The starting design is a nanobody that sits against helices and adjoining loops of the CRISPR system Cms protein Csm2, from a Flavobacteriaceae bacterium. Every structure and binding outcome here is a computed prediction, and none has been measured.

Target sequence: MYKERPRQEREGKKDIQKEYFSQTYVHLLNLFADGVPLDKVYDDIAKFIKENHTMITTTQLRNIYSRVVDADSVQEVKMLRPNLVYIAARQGKEVEPIINLFNQLIKEINDEEQLKSFKKVMEAVVAYHKFYTSQTTKK

Starting nanobody: QVQLQESGGGLVQAGGSLRLSCAASGNTSGIGTMGWYRQAPGKEREFVAAILWSGIADYADSVKGRFTISRDNAKNTVYLQMNSLKPEDTAVYYCASGGRGYWGQGTQVTVSS

This is the structural model for those sequences.
């Protein structure tokens, strides 16, 4: 049995990469490469959204997705980062997990193939968010 | 256009170590994801490890804990430190740029028992 070691960086906070994407994080920006374990990547995305979907509305998420799809370059998508922070701050939350993931991934984007992969990942995020949100609202 | 050149392969005894290098040259105006793949005789090419520009890395289960990928962004070079090598690690190792389709020519790693 493995024992987790104490961390000094962020007590009481979770690291999205380690908690949800421990073997798949790099593949979020590399989705079209050979040998990517697609089922595991999509299962990790689904779990992340299942546990965090209430932190952003479907309308907010689709608006972000539309802006990302319209970005034609790495520079244009990086210019969206301030808008993401603004959206999270308006919700009164210091850390919104889904927006935080987007911000982290955009920081890593350096070429057009990573941008294409990010857009494809966001398709999955939107789909799972709508699915899990509709499950919640049935009540 | 980007060219990738692997080096550092060779013959090593089981339990030994090797360090592979992959230097990128040409139009490298932003190389994002870099990775290592390997192909043993009669088998399909398989994923070994990949690394983002920031240094965040992922590994295949078969090499996790034994192999370490790293990069030097100033030199456009990616490394694979291979420790505790097993005969099953014998393969041609290829460096690749993520979704761009650029591949090196490969470097042979042979692990003897």
């Amino acid at each position: 049995m493995y024992k987790e070691r104490p961390r000094q960086e962020r007590e009481g906070k979770k690291d999205i990469q380690k908690e949800y994407f421990s073997q798949t994080y790099v593949h979020l920006l590399n989705l079209f490469a050979d040998g990517v374990p697609l089922d595991k990547v999509y299962d990790d995305i689904a779990k992340f959204i299942k546990e965090n979907h209430t932190m952003i509305t479907t309308t907010q998420l689709r608006n972000i997705y539309s802006r990302v799809v319209d970005a034609d370059s790495v520079q244009e998508v990086k210019m969206l980062r301030p808008n993401l922070v603004y959206i999270a701050a308006r919700q009164g939350k210091e850390v919104e997990p889904i927006i935080n993931l987007f911000n982290q991934l955009i920081k890593e984007i350096n070429d057009e193939e990573q941008l294409k992969s990010f857009k494809k990942v966001m398709e999955a995020v939107v789909a799972y968010h709508k699915f899990y949100t509709s499950q919640t609202t049935k009540k | 256009q980007v060219q990738l050149q692997e080096s550092g392969g060779g013959l090593v005894q089981a339990g030994g170590s090797l360090r592979l290098s992959c230097a990128a040259s040409g139009n490298t105006s932003g190389i994002g994801t870099m990775g290592w793949y390997r192909q043993a005789p009669g088998k399909e090419r398989e994923f070994v490890a990949a690394i983002l520009w920031s240094g965040i890395a992922d590994y295949a289960d078969s090499v996790k804990g034994r192999f370490t990928i790293s990069r030097d962004n100033a030199k456009n070079t990616v490394y694979l430190q291979m420790n505790s090598l097993k005969p099953e690690d014998t393969a041609v190792y290829y460096c690749a740029s993520g979704g761009r389709g650029y591949w090196g020519q490969g470097t042979q790693v042979t692990v003897s028992s």

Residues are numbered sequentially along each chain, without an antibody scheme. The nanobody's CDR2 supplies much of the interface: Leu52 lies against target Tyr25, Val26 and Glu108, Ile56 against Tyr25, and Ser54 hydrogen-bonds to Glu108 through both backbone and side chain. Binder Asp58 meets target Gln23 and bonds to the backbone of Tyr25 and Val26. In CDR1, the Gly32 backbone bonds to target Asp111, while Thr33 rests on target Asn30 and bonds to Gln114. Framework Phe47 covers target His27, and in CDR3 the Gly99 backbone bonds to target Asn30. This design is the initial running best, and all changes are to the binder.

The first candidate, Leu52Val + Ser54Tyr, is far less likely to bind, by the model. It cannot be placed reliably on the target, so there are no new contacts to read. Valine shortens the side chain that reached target Tyr25 and Val26, and tyrosine puts a large ring where a small hydroxyl bonded to Glu108. Either could spoil the fit.

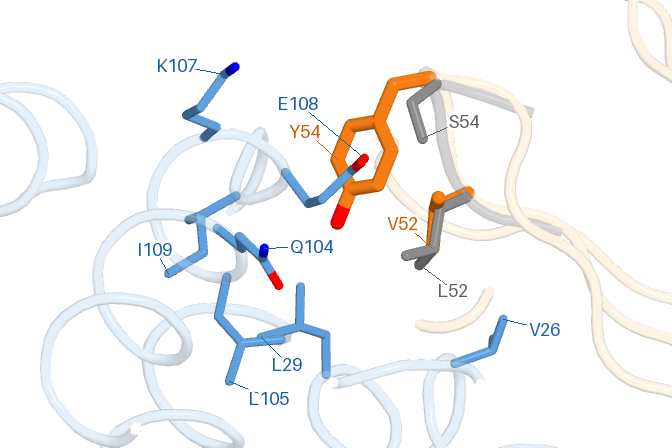
Leu52Val + Ser54Tyr is laid onto the earlier pose near target Val26, Leu29 and Glu108, with old side chains gray, new ones orange and target residues blue. Dashes in these pictures mark polar contacts in a single prediction; some don't hold up in repeat predictions, and the text doesn't count them.

With Thr33Pro + Trp53Arg, the model again finds binding far less likely and settles on no clear arrangement. Proline lacks the hydroxyl that bonded to target Gln114 and constrains the CDR1 backbone. Binder Trp53 only grazed target Glu108 and Asn110, so the proline is the more obvious suspect.

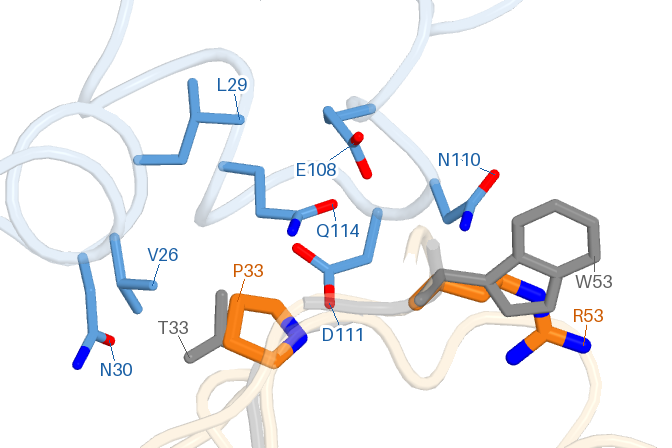
Thr33Pro + Trp53Arg is laid onto the earlier pose near target Asn30, Glu108, Asn110 and Gln114.

Gly30Ser + Gly99Leu is more likely to bind, by the model, and becomes the running best. Binder Leu99 trades glycine's backbone bond for side-chain packing against target Asn30, Ala33 and Glu113, while binder Ser30 stays peripheral. Elsewhere in the binder, Thr33 gains a bond to target Asn30 and Arg100 meets target Phe32, though Ser54 loses its backbone bond. The extra surface buried by CDR3 plausibly helps, but the two changes are not separated.

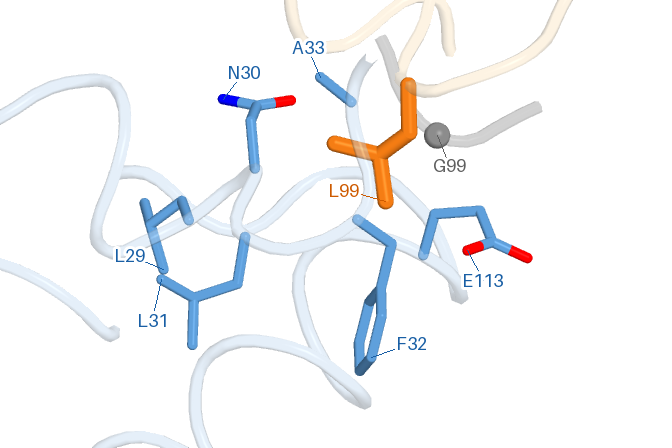
Gly99Leu is shown with target Asn30, Phe32, Ala33 and Glu113.

Adding Ser54Arg + Asp58Glu makes predicted binding far less likely. Binder Glu58 keeps the bonds to the target backbone at Tyr25 and Val26. Arg54 lies along target Lys107 and Glu108, exchanging serine's side-chain bond for a backbone one, and binder Leu99 gains a backbone bond to target Asp34. Losing the hydroxyl or bringing positive charge near a lysine may cost something, but the contacts do not explain so large a drop.

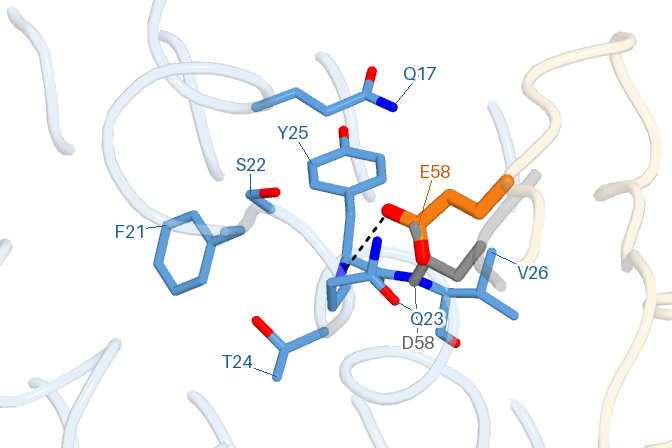
Asp58Glu is shown with target Gln23, Tyr25 and Val26.

The model rates Ala50Pro + Asp58Ala + Leu99Gly more likely to bind, and all three are carried forward. Binder Pro50 now presses against target Val26, and Ala58 gives up aspartate's hydrogen bonds while nestling against Val26 and His27. Binder Phe47 reaches target Gly35, Leu52 reaches target Leu29, and Ser54 regains its backbone bond to Glu108. Closer nonpolar packing around Val26 may outweigh the loss of the leucine's contacts and of hydrogen bonds from binder Thr33, Tyr37 and Asp61.

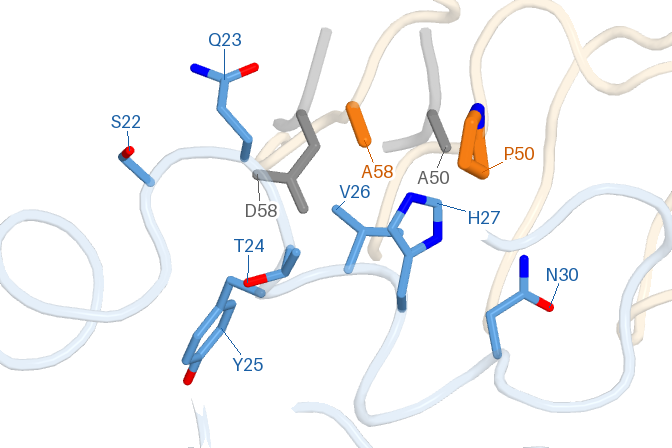
Asp58Ala and Ala50Pro are shown with target Gln23, Val26 and His27.

Ile31Val + Ile51Gln + Ser54Thr leaves the design far less likely to bind in the model, with no dependable placement. Both isoleucines had only glancing target contact, although a polar residue at binder position 51 could disturb the nanobody's own packing. Threonine keeps a hydroxyl, but its extra methyl may crowd the approach to target Glu108.

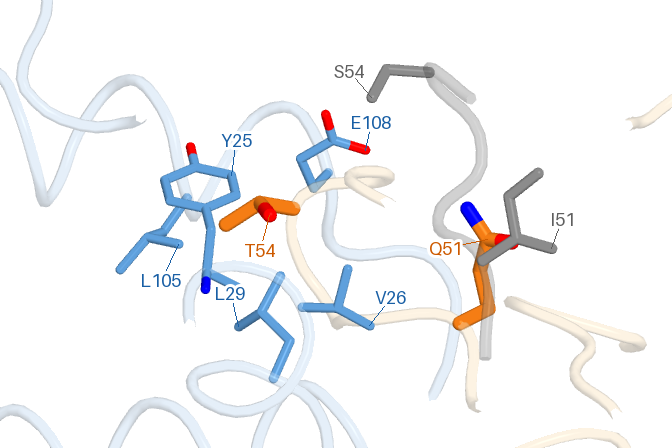
Ser54Thr and Ile51Gln are laid onto the earlier pose near target Tyr25, Val26 and Glu108.

For Ser30Asn + Gly32Thr, binding is predicted to be far less likely, and the docking is uncertain. Binder Ser30 was marginal to the interface, whereas Gly32 bonded through its backbone to target Asp111. A branched side chain there may obstruct that close approach or disfavor the loop's shape.

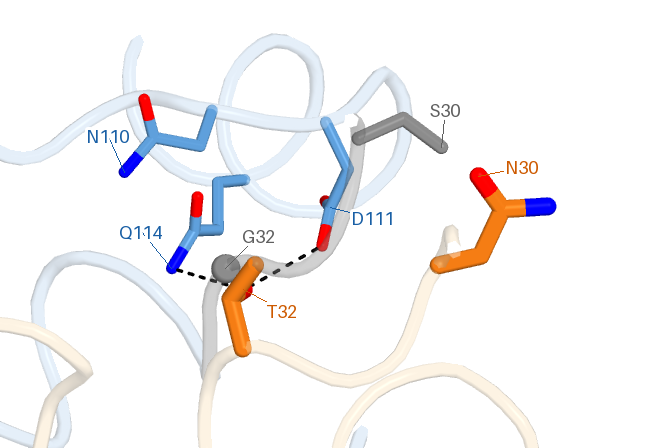
Gly32Thr and Ser30Asn are shown with target Asn110, Asp111 and Gln114.

Gly32Arg + Leu52Asn + Ile56Val is also far less likely to bind, by the model, which finds no convincing complex. Besides replacing the glycine, this candidate puts a polar amide where leucine met target Tyr25, Val26 and Leu29, and trims the side chain lying against Gln17 and Tyr25. Any of these could be responsible.

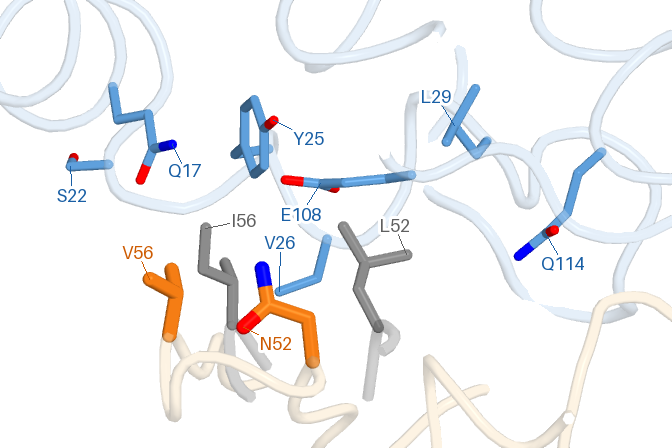
Leu52Asn and Ile56Val are shown with target Gln17, Tyr25, Val26 and Leu29.

Leu52Tyr + Ser54Tyr makes binding far less likely in the prediction, again without a trustworthy pose. Two aromatic rings probably need more room than exists between target Val26 and Glu108, where leucine supplied packing and serine supplied hydrogen bonds.

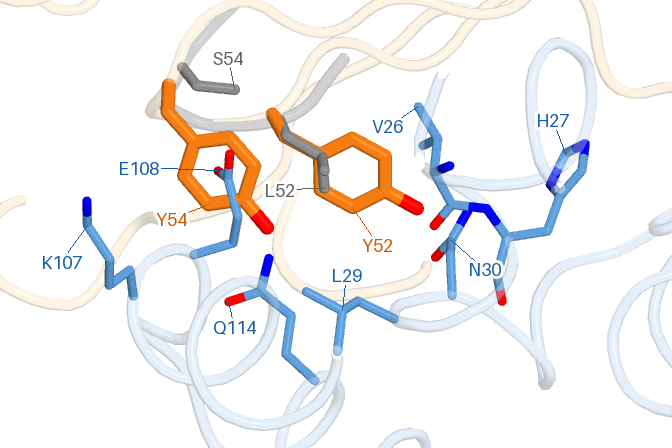
Leu52Tyr + Ser54Tyr is laid onto the earlier pose near target Val26, Leu29 and Glu108.

By the model, Ala57Gln + Gly98Glu is far less likely to bind. Binder Glu98 gains packing and a hydrogen bond with target Asn30, but Gln57 finds no steady partner. CDR2 also shifts: Leu52 leaves target Leu29, Ala58 exchanges target Val26 for Gln23, and Ser54 loses its backbone bond. The glycine sat near target Asp111 and Glu113, so an added negative charge may be unwelcome there.

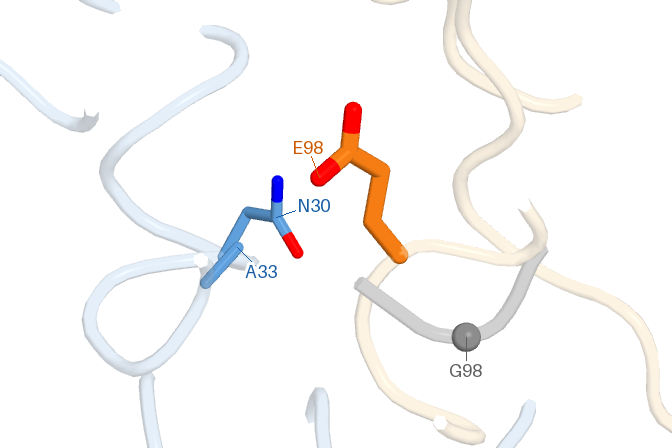
Gly98Glu is shown near target Asn30 and Ala33, with the old binder laid onto the new pose.

Trp53Arg + Gly99Leu is predicted more likely to bind and becomes the running best. Where tryptophan only skimmed the surface, binder Arg53 lies against target Asn110 and makes a backbone bond to Glu108. Leu99 again covers target Asn30 and Ala33. CDR1 engages further, with backbone bonds from Ser29 and Ile31 to target Asn110 and a restored bond from Thr33 to target Asn30. Neither change can take sole credit, but arginine's acceptance here points to Thr33Pro as the trouble in their earlier pairing.

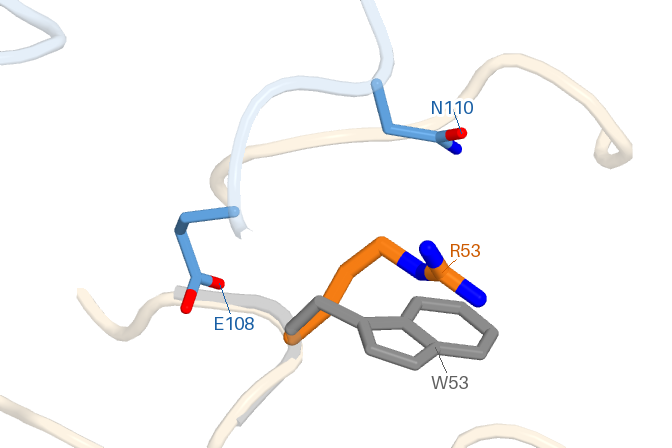
Trp53Arg is shown with target Glu108 and Asn110.

With Ala57Gly + Arg100Gln, the modelled likelihood of binding falls sharply. Binder Arg100 lay across target Phe32 and Ala33 and formed a salt bridge with Glu113, despite the like charge of nearby Lys116. Glutamine holds no stable contact, and binder Thr33 loses its hold on target Asn30. Binder position 57 stays marginal, so the missing arginine seems the likelier cause.

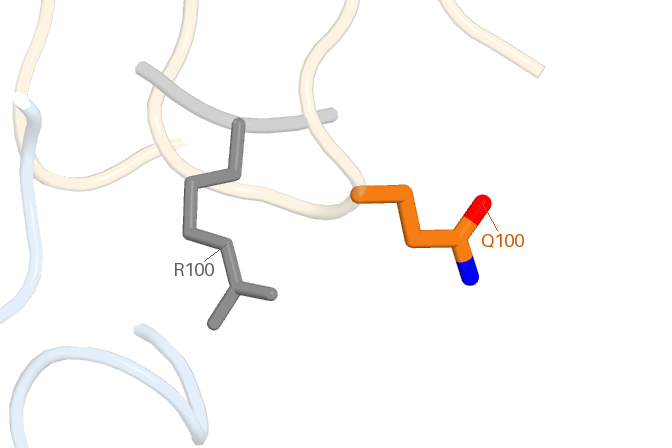
Arg100Gln is shown with the old binder laid onto the new pose and no target residue close enough to draw.

Ile31Arg + Ser54Ala is less likely to bind, by the model. Both positions keep their backbone bonds, but alanine has no hydroxyl to offer target Glu108. Binder Ser29 and Gly32 also lose their bonds to target Asn110 and Asp111, and Arg53 slips off Asn110. The loss may reflect the missing hydroxyl, a disturbed CDR1, or both.

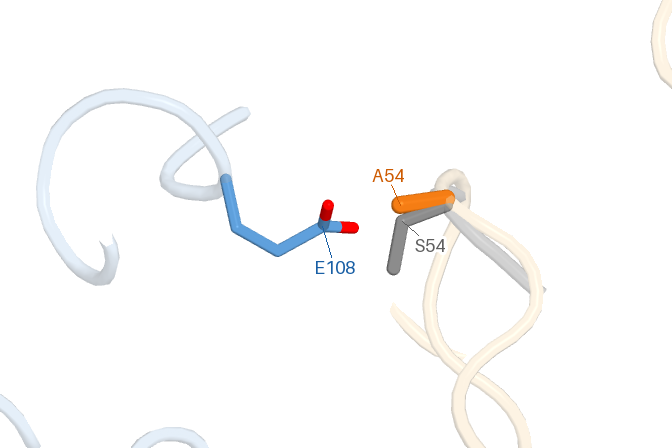
Ser54Ala is shown with target Glu108.

The model judges Arg53Ser + Ala58Val far less likely to bind. Binder Ser53 bonds to target Asn110, and Val58 spreads over target Gln23, Val26 and His27. However, the backbone bonds from binder positions 29, 31, 53 and 54 disappear. The added local contact apparently cannot replace that network around target Glu108 and Asn110.

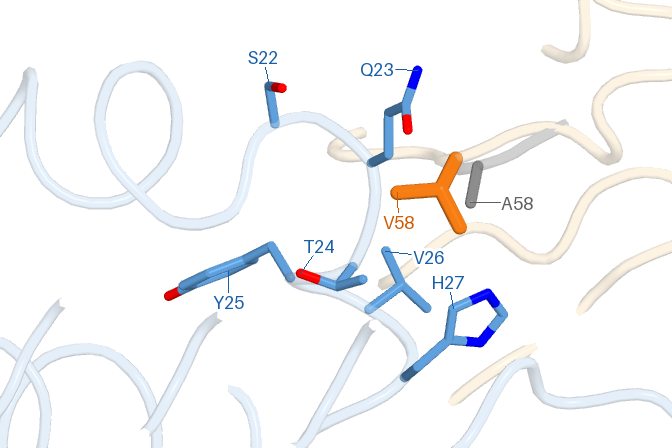
Ala58Val is shown with target Gln23, Val26 and His27.

Leu52Phe + Arg100Lys likewise comes out of the model far less likely to bind. Phenylalanine keeps leucine's partners and adds target Leu29. Lysine bonds to the backbone of target Phe32 but, despite its charge, does not retain the salt bridge to Glu113. Binder Ser29, Ile31 and Arg53 lose their backbone bonds, suggesting that even these conservative changes alter how the nanobody is seated.

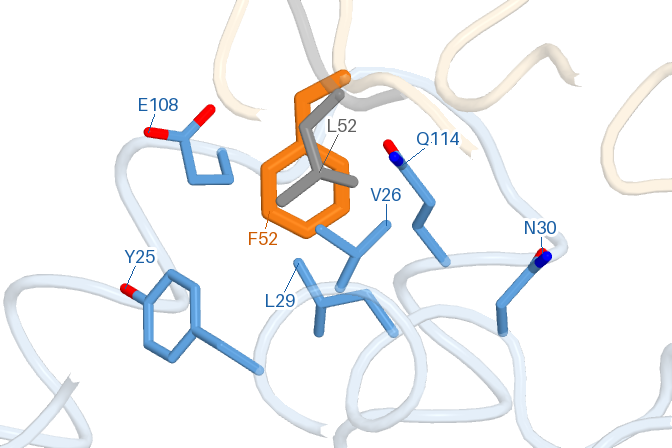
Leu52Phe is shown with target Tyr25, Val26, Leu29 and Glu108.

After Ser30Asp + Ile31Leu, predicted binding is far less likely. The contacts are essentially unchanged and do not explain it: binder Leu31 keeps the backbone bond to target Asn110, and Asp30 remains at the edge. Repulsion between the new aspartate and target Asp111 is one possibility.

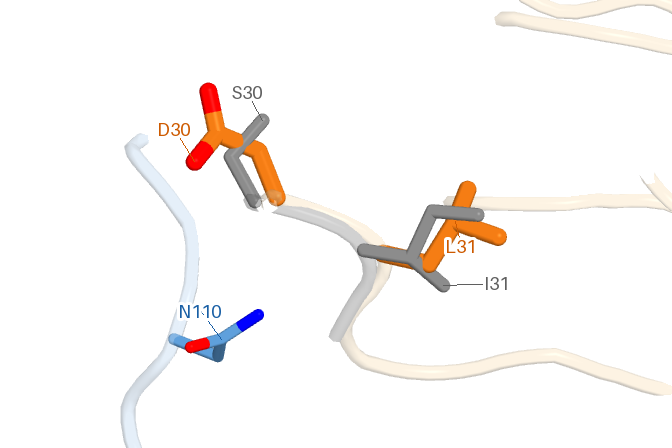
Ile31Leu and Ser30Asp are shown with target Asn110.

Thr33Arg + Arg53Lys is far less likely to bind, by the model, and has no well-defined position on the target. A long, charged arginine probably fits poorly where compact threonine bridged target Asn30 and Gln114. Lysine may also fail to reproduce arginine's fit against target Asn110.

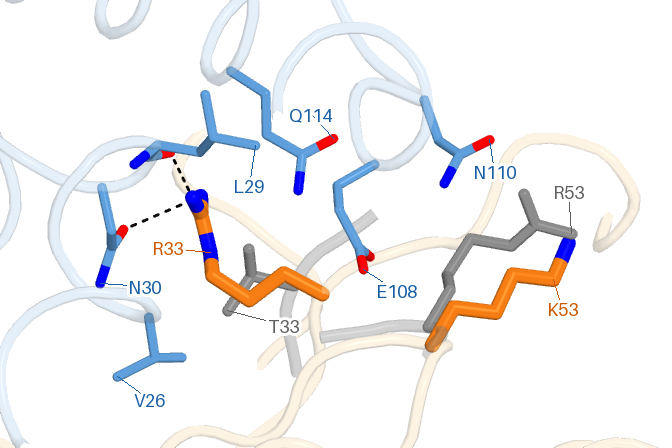
Thr33Arg + Arg53Lys is shown with target Asn30, Glu108, Asn110 and Gln114.

Pro50Ala + Ile56Ser + Ala58Asp makes binding far less likely in the model, and no reliable complex emerges. Two changes restore starting residues beside target Val26, while serine removes the nonpolar bulk that covered Gln17 and Tyr25. Together they plausibly strip too much packing from this patch.

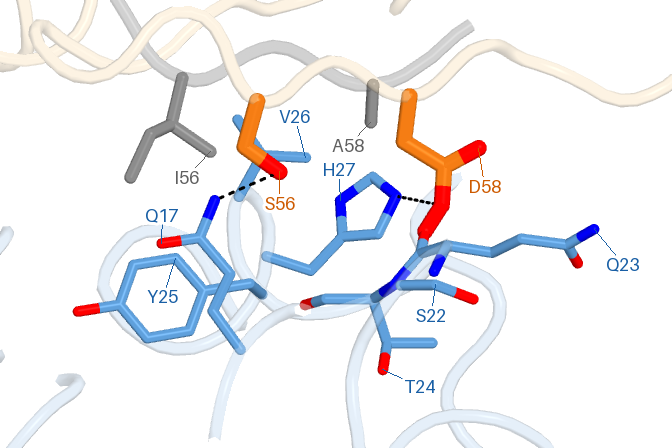
Ala58Asp and Ile56Ser are shown with target Gln17, Tyr25 and Val26.

The best design overall is the one produced by Trp53Arg + Gly99Leu. Relative to the start it carries Gly30Ser + Ala50Pro + Trp53Arg + Asp58Ala + Gly99Leu. By the model it is far more likely to bind than the starting nanobody, and its interface is predicted with confidence.

Final nanobody: QVQLQESGGGLVQAGGSLRLSCAASGNTSSIGTMGWYRQAPGKEREFVAPILRSGIAAYADSVKGRFTISRDNAKNTVYLQMNSLKPEDTAVYYCASGLRGYWGQGTQVTVSS

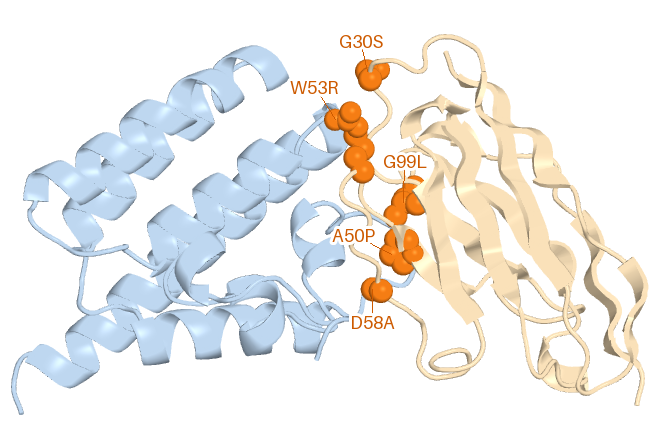
The whole final complex is shown with the target pale blue, the binder pale orange and side chains that differ from the start as orange spheres.

The predictions favor a binder that combines close nonpolar packing with a precise hydrogen-bond network, though every candidate combines changes, so single-position preferences are inferred. Over target Tyr25, Val26 and His27, they favor binder Pro50, Leu52, Ile56 and a small Ala58, supported by Phe47. Candidates with a smaller, polar or aromatic residue at position 52 all fare badly.

Along target Glu108, Asn110 and Asp111, much of the bonding comes from the binder's backbone, at positions 29, 31, 32, 53 and 54. The favored residues are glycine at 32, arginine at 53 and serine, with its small hydroxyl side chain, at 54, alongside Thr33 bridging target Asn30 and Gln114. In CDR3, Arg100 provides packing and a salt bridge to target Glu113 that neither glutamine nor lysine reproduces. Binder Leu99 suits target Asn30 and Ala33, although one candidate improves while removing it. Framework Tyr37 and Arg45 hold target Asp34 through a hydrogen bond and a salt bridge.

The predictions argue against extra bulk at binder positions 32, 33, 52 and 54, and against acidic residues at 30 and 98, near the target's own carboxylates. They also disfavor gaining a local contact at the expense of the backbone bonds around target Asn110.